# Side-chain swaps in a minibinder against a Fusarium VOC domain-containing protein

The target was a VOC domain-containing protein from the Fusarium solani species complex.

Target sequence: MQPDSPQTPSLYLNIQTADPNAGLEFYIELGFVSVNEYSDDKNKAFCLPGPNHNICLMNPANARFKEFIRPGTQATDATKVTECLFSIAVEDKEAVYKWLSKAVESGGIADPYTYPNYGADCGMYTRSFVDLGGHMWEVVTLIGSCGGQKADC

Starting binder sequence: SDDNFRFLPFKDAPPDFFKDLEERVDDNAELLEYGDGKILVDKRRAVFYLPKDGKTFFAVYRRKKGDSKEDAVKALLKKSKEEIKKLEQ

Predicted starting complex, target first:
């Protein structure tokens, strides 16, 4: 039996939603794994699957999110203001298509904008989607996974 | 716009998308043929994948409460045909 990998730090990004249940369903369809210990009726937590790291989201209802931020400040509205651009690196072009199809199946919007030909000369392929709350994601092939040995991605 | 319908034309066809749909067939999900395309319909949605003219069209109709599978497929095809016609103008 091999020894377990060392514990790595977990990252939890808090992004607000109008409906935590709908948010959880969206991200589960994309392949995220629910974290029930941090979830309740006002917040859902879910993580990317992975053997050796915890990269996770908290998807609190808008009112719950306001409880977390510094008093006297305002939360943004991701449907109107780009707050962050999230990126997921995936294995290949087929994985990019599957992520986009799952986002659309779950009610998201594919390809609202992608910077033209970003990384194409390195063999990267990039598409984008927004979730139900307007949060924008890029899905990009790993550096070298398409073009590290070949230029035909 | 229609919150339960999405249409996404792919400029370059993703490989093996029919195989992905075929693998999703089970007791609660049916696969239907429609021309050169396929439709997968389950409890939650109907999904249409159609290769046409060197492109691939992908569409989803998320079933409303009370929609039968047949209702969802009918709505999906109607809306998809409308969107494809817009692109051909």
């Amino acid at each position: 039996m091999q020894p377990d990998s060392p514990q790595t730090p977990s990252l939890y990004l808090n992004i607000q939603t109008a409906d935590p249940n709908a948010g959880l369903e969206f991200y589960i369809e994309l392949g995220f794994v629910s974290v029930n210990e941090y979830s309740d009726d006002k917040n859902k937590a879910f993580c990317l699957p992975g053997p050796n790291h915890n990269i996770c989201l908290m998807n609190p209802a808008n009112a719950r999110f306001k409880e977390f931020i510094r008093p006297g400040t305002q939360a943004t509205d991701a449907t109107k203001v780009t707050e962050c651009l999230f990126s997921i690196a995936v294995e290949d072009k087929e994985a990019v298509y599957k992520w986009l199809s799952k986002a659309v199946e779950s009610g998201g919007i594919a390809d609202p904008y992608t910077y033209p030909n970003y990384g194409a000369d390195c063999g990267m392929y990039t598409r984008s989607f927004v979730d139900l709350g307007g949060h924008m994601w890029e899905v990009v092939t790993l550096i070298g996974s398409c073009g590290g040995q070949k230029a035909d991605c | 716009s229609d919150d339960n319908f999405r249409f996404l034309p792919f400029k370059d066809a993703p490989p093996d998308f029919f195989k992905d749909l075929e693998e999703r067939v089970d007791d609660n999900a049916e696969l239907l043929e429609y021309g050169d395309g396929k439709i997968l319909v389950d409890k939650r949605r109907a999904v249409f994948y159609l290769p046409k003219d060197g492109k691939t069209f992908f569409a989803v109709y998320r079933r409303k409460k009370g929609d039968s599978k047949e209702d969802a497929v009918k709505a999906l095809l109607k809306k998809s045909k409308e969107e494809i016609k817009k692109l051909e103008q």

Every structure and binding outcome described here was predicted computationally, and none was measured.

## Round 1

Two swaps in the starting binder, leucine 8 to valine and phenylalanine 58 to arginine, were predicted to impair binding severely. Leu8 had rested against target Ala110, and Phe58 against target Ser101, Val104 and Glu105. The variant could not be placed reliably on the target. Burying a charge beside Val104 was a plausible cause, although the swaps were not separated. The starting sequence remained the working design.

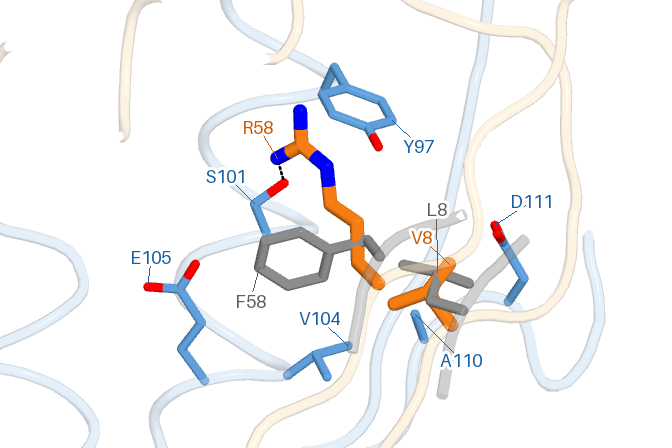
Leucine 8 to valine and phenylalanine 58 to arginine near target Val104, Glu105 and Ala110, with old side chains gray, new ones orange and target residues blue. These views use one predicted model apiece and draw its polar contacts as dashes; the text follows the consensus of the predictions, so the two can differ.

## Round 2

Changing phenylalanine 17 to asparagine and arginine 24 to glutamine left the binder behind in the prediction, and neither swap was kept. Phe17 had only grazed target Ser101, whereas Arg24 had formed a salt bridge with target Glu105, despite lying near the like-charged Lys102. No dependable binding arrangement emerged, perhaps because neutral glutamine could not replace that bridge.

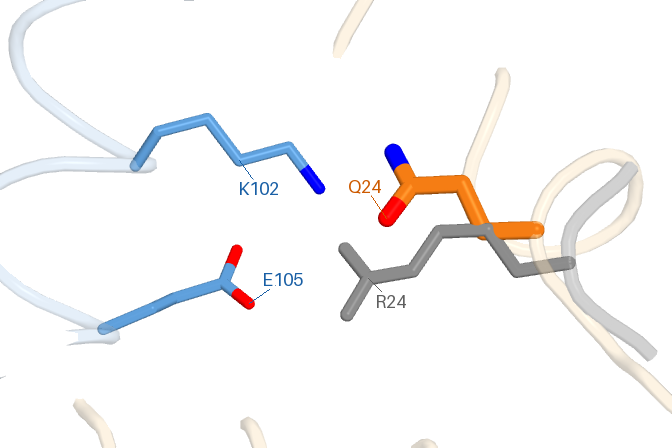
Arginine 24 to glutamine, overlaid on the earlier pose beside target Lys102 and Glu105.

## Round 3

A binder carrying arginine 44 to methionine and arginine 45 to tyrosine was predicted to bind far worse and was discarded. Both arginines had paired with target Glu29, and Arg45 had also lain against target Glu105. With both charges gone, the binder's position became uncertain, suggesting that this acidic patch needed a positive partner.

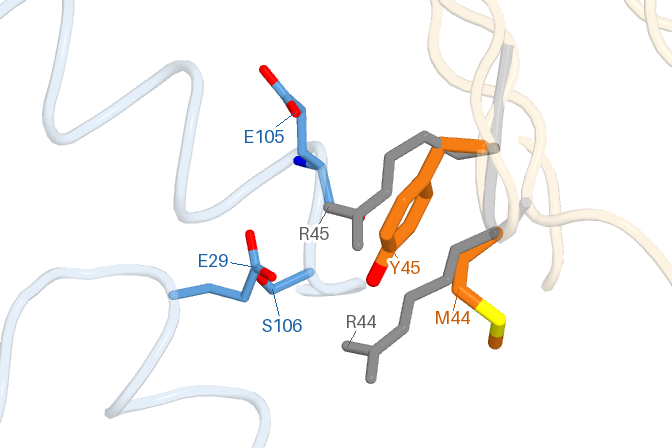
Arginine 44 to methionine and arginine 45 to tyrosine, superimposed on the earlier pose near target Glu29, Glu105 and Ser106.

## Round 4

The swap of aspartate 12 to glutamate left predicted binding essentially unchanged and was not adopted. The longer side chain kept the salt bridge to target Lys93, but the residue lost its backbone and side-chain hydrogen bonds with target Tyr97. Binder Leu8 gained contact with target Leu100, which may have compensated.

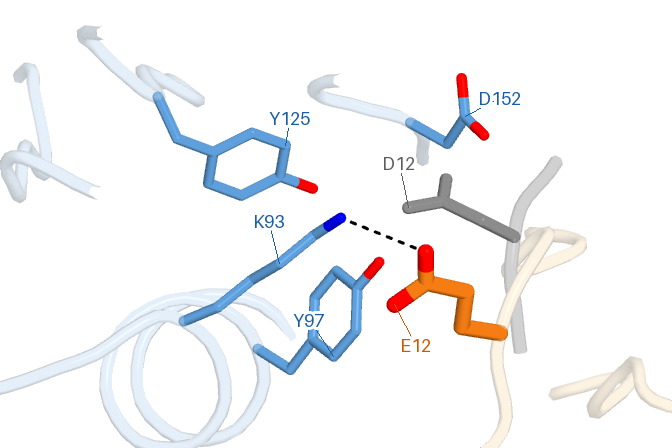
Aspartate 12 to glutamate, with target Lys93, Tyr97 and Tyr125.

## Round 5

Together, aspartate 12 to valine, proline 15 to arginine and arginine 45 to asparagine were expected to reduce affinity greatly, and all were dropped. No credible complex was obtained. Valine could not reproduce the salt bridge from Asp12 to target Lys93, nor asparagine that from Arg45 to target Glu29. These losses seemed likelier causes than the replacement of Pro15, which had only brushed target Glu94.

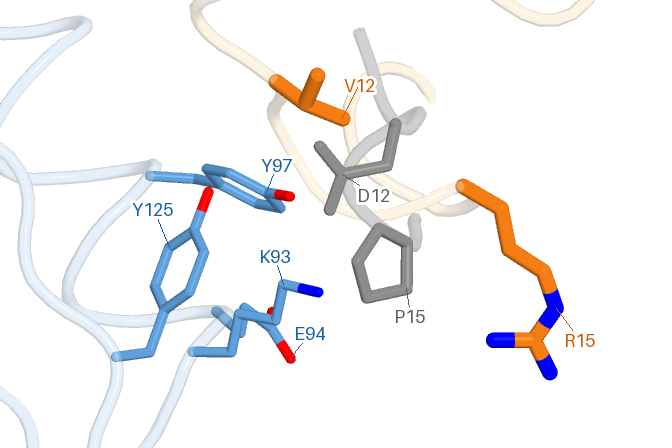
Aspartate 12 to valine and proline 15 to arginine, overlaid on the earlier pose near target Lys93, Glu94 and Tyr97.

## Round 6

With leucine 8 to valine and proline 9 to valine, the binder came out ahead in the prediction and became the working design. Val8 reached target Val104 as well as Ala110. Val9 lightly touched target Arg127, where proline had made no lasting contact, and binder Asp12 gained a hydrogen bond to target Tyr125. Valine suits a β-strand and, unlike proline, has a backbone NH, so the pair may have settled this strand against the target.

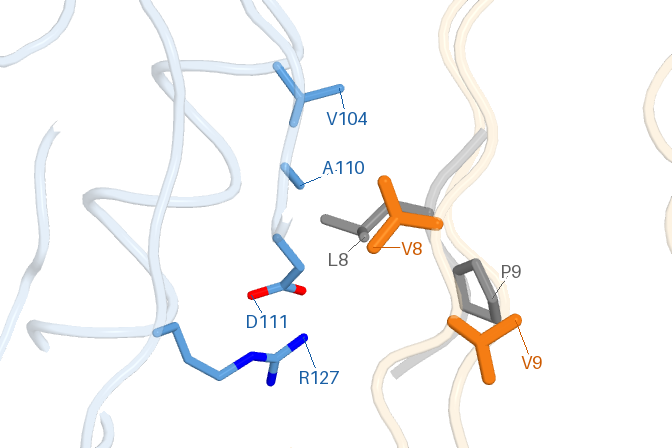
Leucine 8 to valine and proline 9 to valine, with target Val104, Ala110 and Arg127.

## Round 7

The combination of valine 8 to serine, phenylalanine 58 to leucine and arginine 62 to glutamine was predicted to impair binding and was set aside. Ser8 lost target Ala110, Leu58 lost target Glu105, and Gln62 only skimmed target Gly107, against which arginine had packed. Binder Asp12 also lost hydrogen bonds to target Tyr97 and Tyr125. New packing by binder Phe10 and Ala13 apparently did not make up the difference. A small polar serine may have suited the nonpolar patch poorly, but its effect was not isolated.

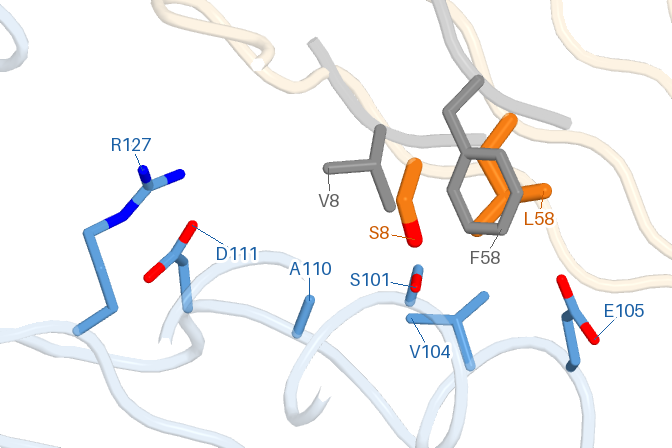
Valine 8 to serine and phenylalanine 58 to leucine, with target Ser101, Val104, Glu105 and Ala110.

## Round 8

The swaps proline 14 to valine and aspartate 16 to asparagine were expected to enhance affinity, and both entered the working design. Val14 lay against target Tyr97, as proline had. Asn16 formed a hydrogen bond with target Glu94, whereas aspartate had had no stable partner, so removing a negative charge near that glutamate may have helped. Elsewhere, binder Val9 gained a backbone hydrogen bond to target Arg127, while binder Arg6 and Asp12 gave up some hydrogen bonding.

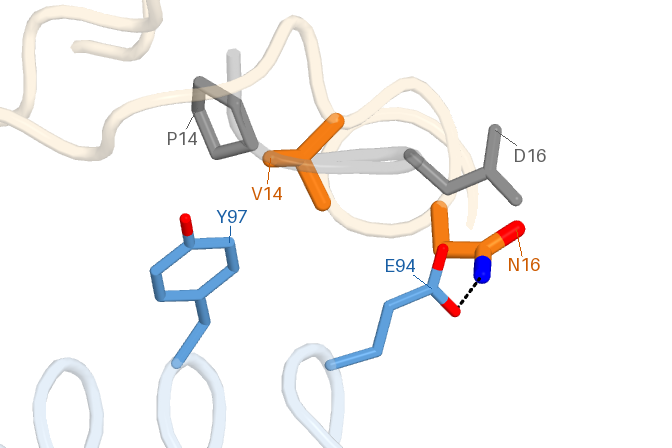
Proline 14 to valine and aspartate 16 to asparagine, with target Glu94 and Tyr97.

## Round 9

Changing phenylalanine 17 to lysine and arginine 62 to aspartate put the variant far behind in the prediction, so the working design stood. Phe17 had by now been packing against target Tyr97 and Ser101, while Arg62 had made only marginal contact with target Gly107. The variant had no well-defined placement. Lost aromatic packing or the charge reversal could have been responsible.

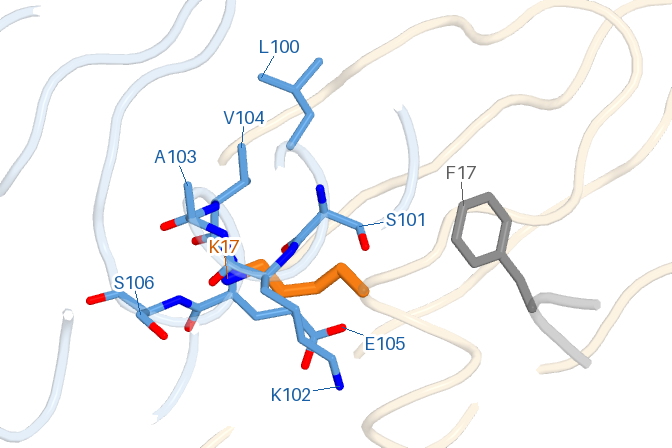
Phenylalanine 17 to lysine, superimposed on the earlier pose near target Leu100, Ser101 and Lys102.

## Round 10

A single swap, lysine 11 to leucine, was predicted to improve binding and was carried forward. Leu11 preserved the backbone hydrogen bond to target Tyr97 and added packing against target Tyr118, while binder Phe17 gained contact with target Lys98. A nonpolar side chain probably suited these aromatic neighbors better than a charged one.

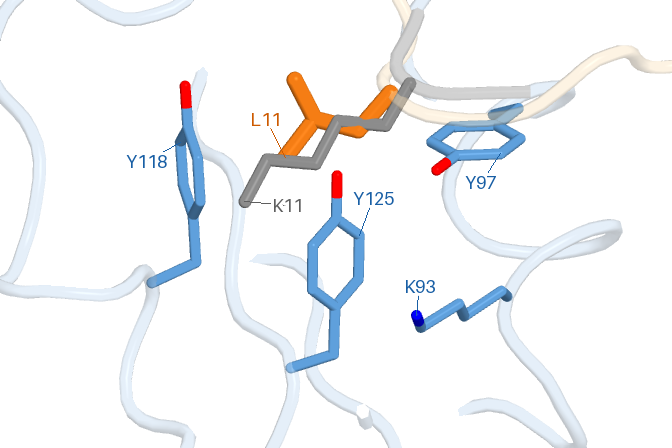
Lysine 11 to leucine, with target Lys93, Tyr97, Tyr118 and Tyr125.

## Round 11

With arginine 45 to lysine, the binder was predicted to bind much worse, and arginine was retained. Arg45 had formed salt bridges with target Glu29 and Glu105 and a hydrogen bond to the Glu105 backbone. Lysine kept only the packing against Glu105, and binder Leu11 and Phe17 lost contacts as well. Positive charge alone appeared insufficient, presumably because arginine's broad guanidinium group could engage several acceptors that lysine's amine could not span.

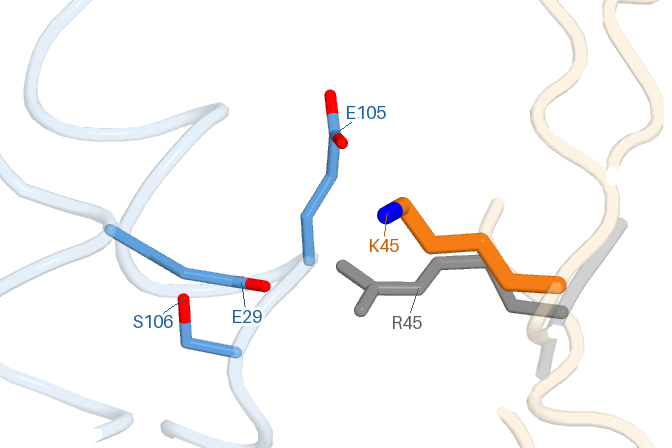
Arginine 45 to lysine, with target Glu29, Glu105 and Ser106.

## Round 12

Pairing phenylalanine 10 to tryptophan with asparagine 16 to proline was expected to reduce affinity, and neither was kept. Trp10 stayed against target Tyr97 and Leu100 but traded Ser101 for Ala110 and Arg127. Pro16 still touched target Glu94, without the hydrogen bond. The backbone bond from binder Val9 to target Arg127 also disappeared, as did the bridge from binder Asp12 to target Lys93. Either the bulkier ring or the rigid proline may have displaced its neighbors.

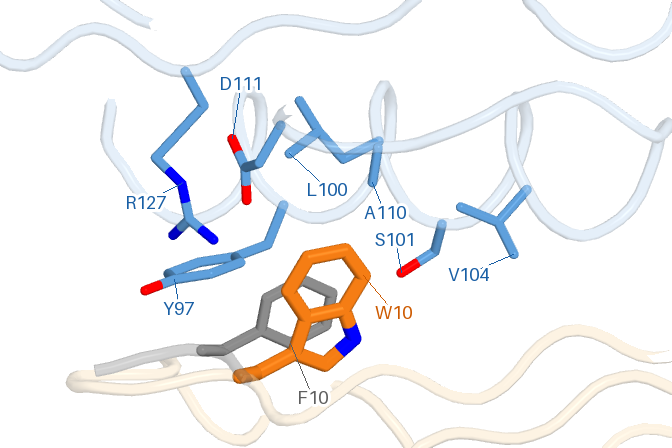
Phenylalanine 10 to tryptophan, with target Tyr97, Leu100, Ala110 and Arg127.

## Round 13

The variant bearing arginine 24 to tryptophan and phenylalanine 58 to tryptophan came out far behind in the prediction and was abandoned. It found no convincing position on the target. The first swap removed the salt bridge to target Glu105, and the second may have crowded the target helix at Ser101, Val104 and Glu105. Their contributions could not be distinguished.

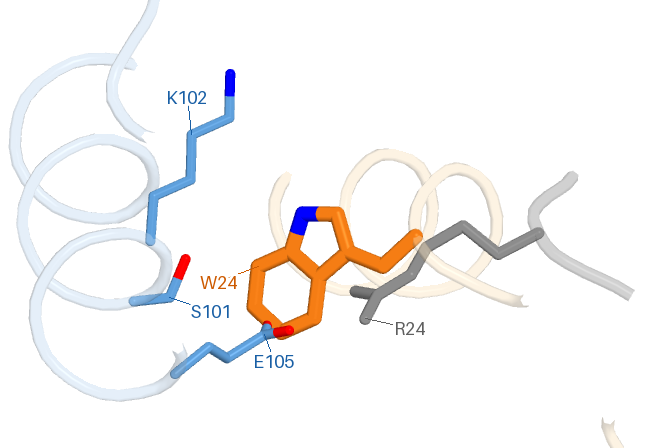
Arginine 24 to tryptophan, overlaid on the earlier pose beside target Ser101, Lys102 and Glu105.

## Round 14

Three swaps, asparagine 16 to arginine, phenylalanine 58 to leucine and valine 60 to alanine, were together predicted to improve binding and joined the working design. Arg16 replaced the hydrogen bond to target Glu94 with a salt bridge. The smaller Leu58 and Ala60 both held target Val104 while releasing Glu105, and binder Arg6 settled more closely against target Gly107 and Gly108. Binder Leu11 lost its contacts with target Tyr97 and Tyr118, so these were apparently dispensable here. The gain could have come from the new charge pair, a closer fit, or both.

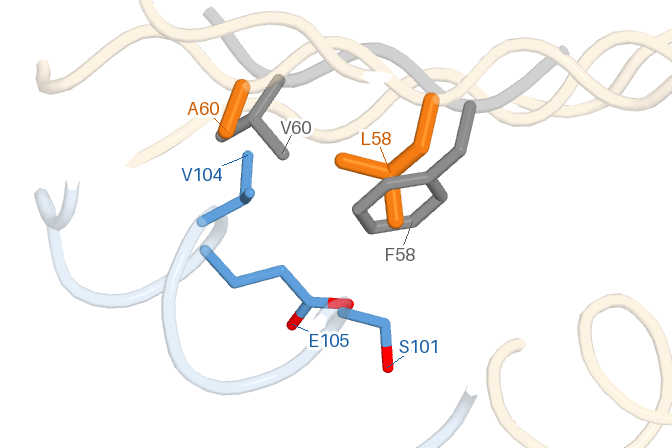
Phenylalanine 58 to leucine and valine 60 to alanine, with target Ser101, Val104 and Glu105.

## Round 15

In this background, aspartate 12 to glutamate made no appreciable difference to predicted binding, and aspartate stayed. Glu12 kept the hydrogen bond and packing with target Tyr97 but lost the bridge to target Lys93, roughly the reverse of round 4. The longer acid seemed able to serve either partner, whereas aspartate reached both.

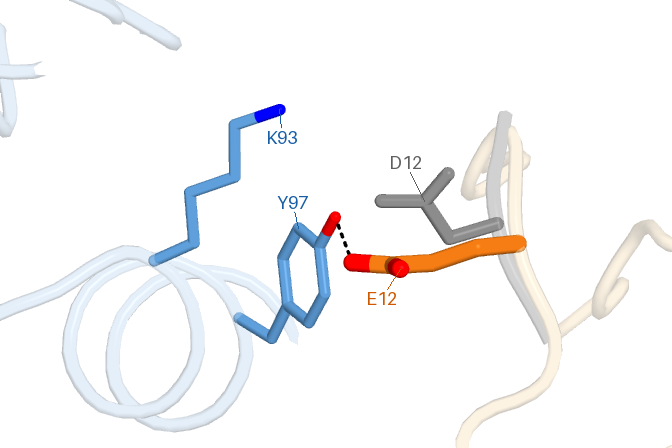
Aspartate 12 to glutamate, with target Lys93 and Tyr97.

## Round 16

The binder with phenylalanine 17 to isoleucine and leucine 58 to phenylalanine came out about level in the prediction and was not taken forward. Ile17 lost target Tyr97 and scarcely reached Ser101. Phe58 restored packing against target Glu105, while binder Tyr49 lost its hydrogen bond to that residue. The gains and losses may have canceled.

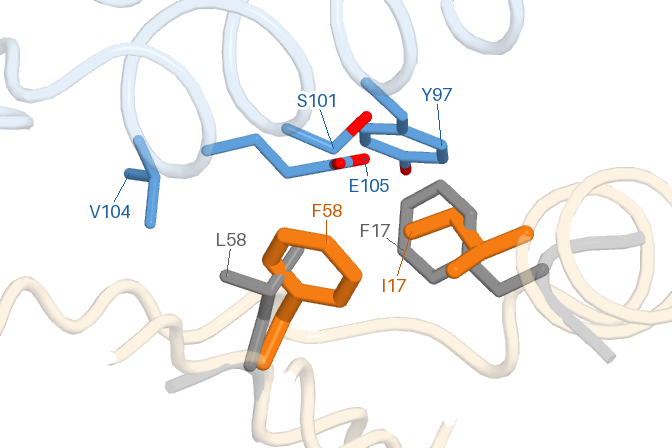
Phenylalanine 17 to isoleucine and leucine 58 to phenylalanine, with target Tyr97, Ser101, Val104 and Glu105.

## Round 17

Changing alanine 60 to glutamate was expected to reduce affinity sharply, and alanine was kept. Ala60 had sat against target Val104, and the variant yielded no trustworthy complex. Glutamate probably forced a larger, charged group into a close nonpolar contact, next to the like charge of target Glu105.

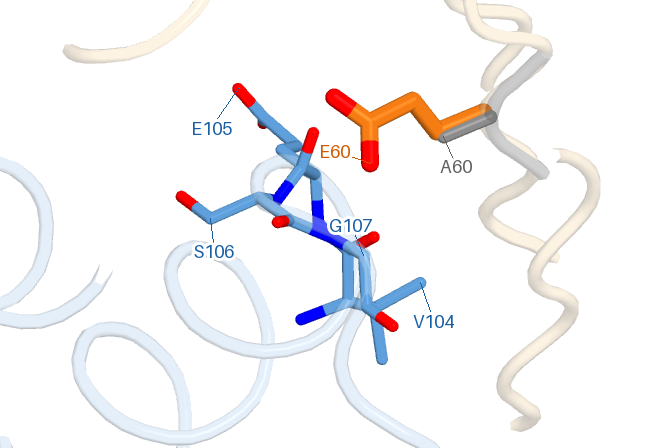
Alanine 60 to glutamate, superimposed on the earlier pose near target Val104, Glu105 and Gly107.

## Round 18

Arginine 45 to lysine, combined with leucine 58 to phenylalanine, was predicted to impair binding heavily, and both were rejected. Arg45 had engaged target Glu29 and the Glu105 backbone, and Leu58 had covered target Ser101 and Val104. The variant's placement was unresolved. Lysine was the likelier cause, since it had been damaging alone in round 11, whereas Phe58 had been tolerated in several designs.

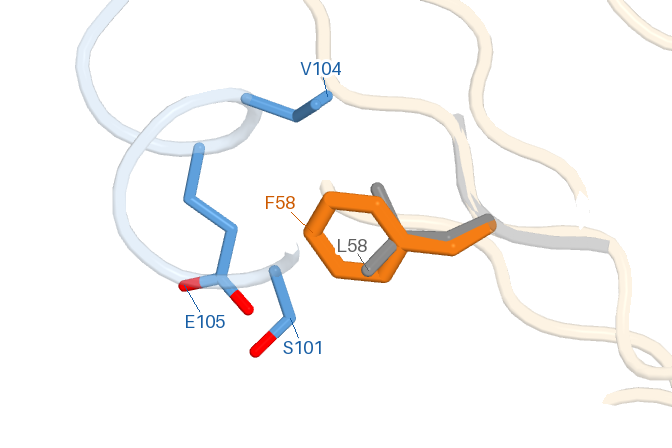
Leucine 58 to phenylalanine, overlaid on the earlier pose beside target Ser101, Val104 and Glu105.

## The final design and what the target favored

The working design from round 14 was the best overall and was predicted to bind far better than the start, with a confidently modeled interface. Its new residues were Val8, Val9, Leu11, Val14, Arg16, Leu58 and Ala60.

Final binder sequence: SDDNFRFVVFLDAVPRFFKDLEERVDDNAELLEYGDGKILVDKRRAVFYLPKDGKTFLAAYRRKKGDSKEDAVKALLKKSKEEIKKLEQ

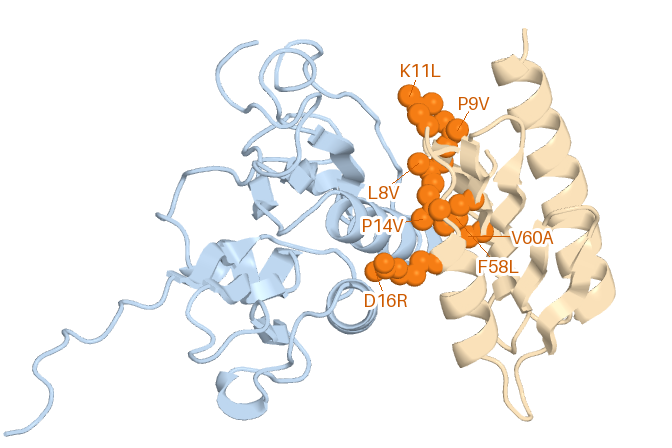
The whole final complex, with the target pale blue, the binder pale orange and side chains differing from the start as orange spheres.

The predictions favored a nonpolar binder face over target Tyr97, Leu100, Ser101, Val104 and Ala110. The binder supplied it through phenylalanine at positions 10 and 17, valine at 8 and 14, leucine or phenylalanine at 58, and a small nonpolar residue at 60. Leucine was also preferred to lysine at binder position 11. Alongside this face, binder Val9 made a backbone hydrogen bond with target Arg127, and binder Arg6 bonded to the backbone of target Gly107 and Gly108.

Around this center, the predictions favored complementary charges. The clearest preference was for arginine at binder position 45, facing target Glu29 and Glu105. Further salt bridges joined binder Arg44 to target Glu25 and Glu29, binder Arg24 to target Glu105, and binder Arg16 to target Glu94. Either acidic residue served at binder position 12, beside target Lys93 and Tyr97.

Single swaps argued most directly against lysine at binder position 45 and glutamate at 60. With less certainty, because the swaps came in groups, the predictions also disfavored losing binder Arg24, Arg44 or Arg62, placing polar residues at 8 or 17, and introducing tryptophan at 10 or 58 or arginine at 58.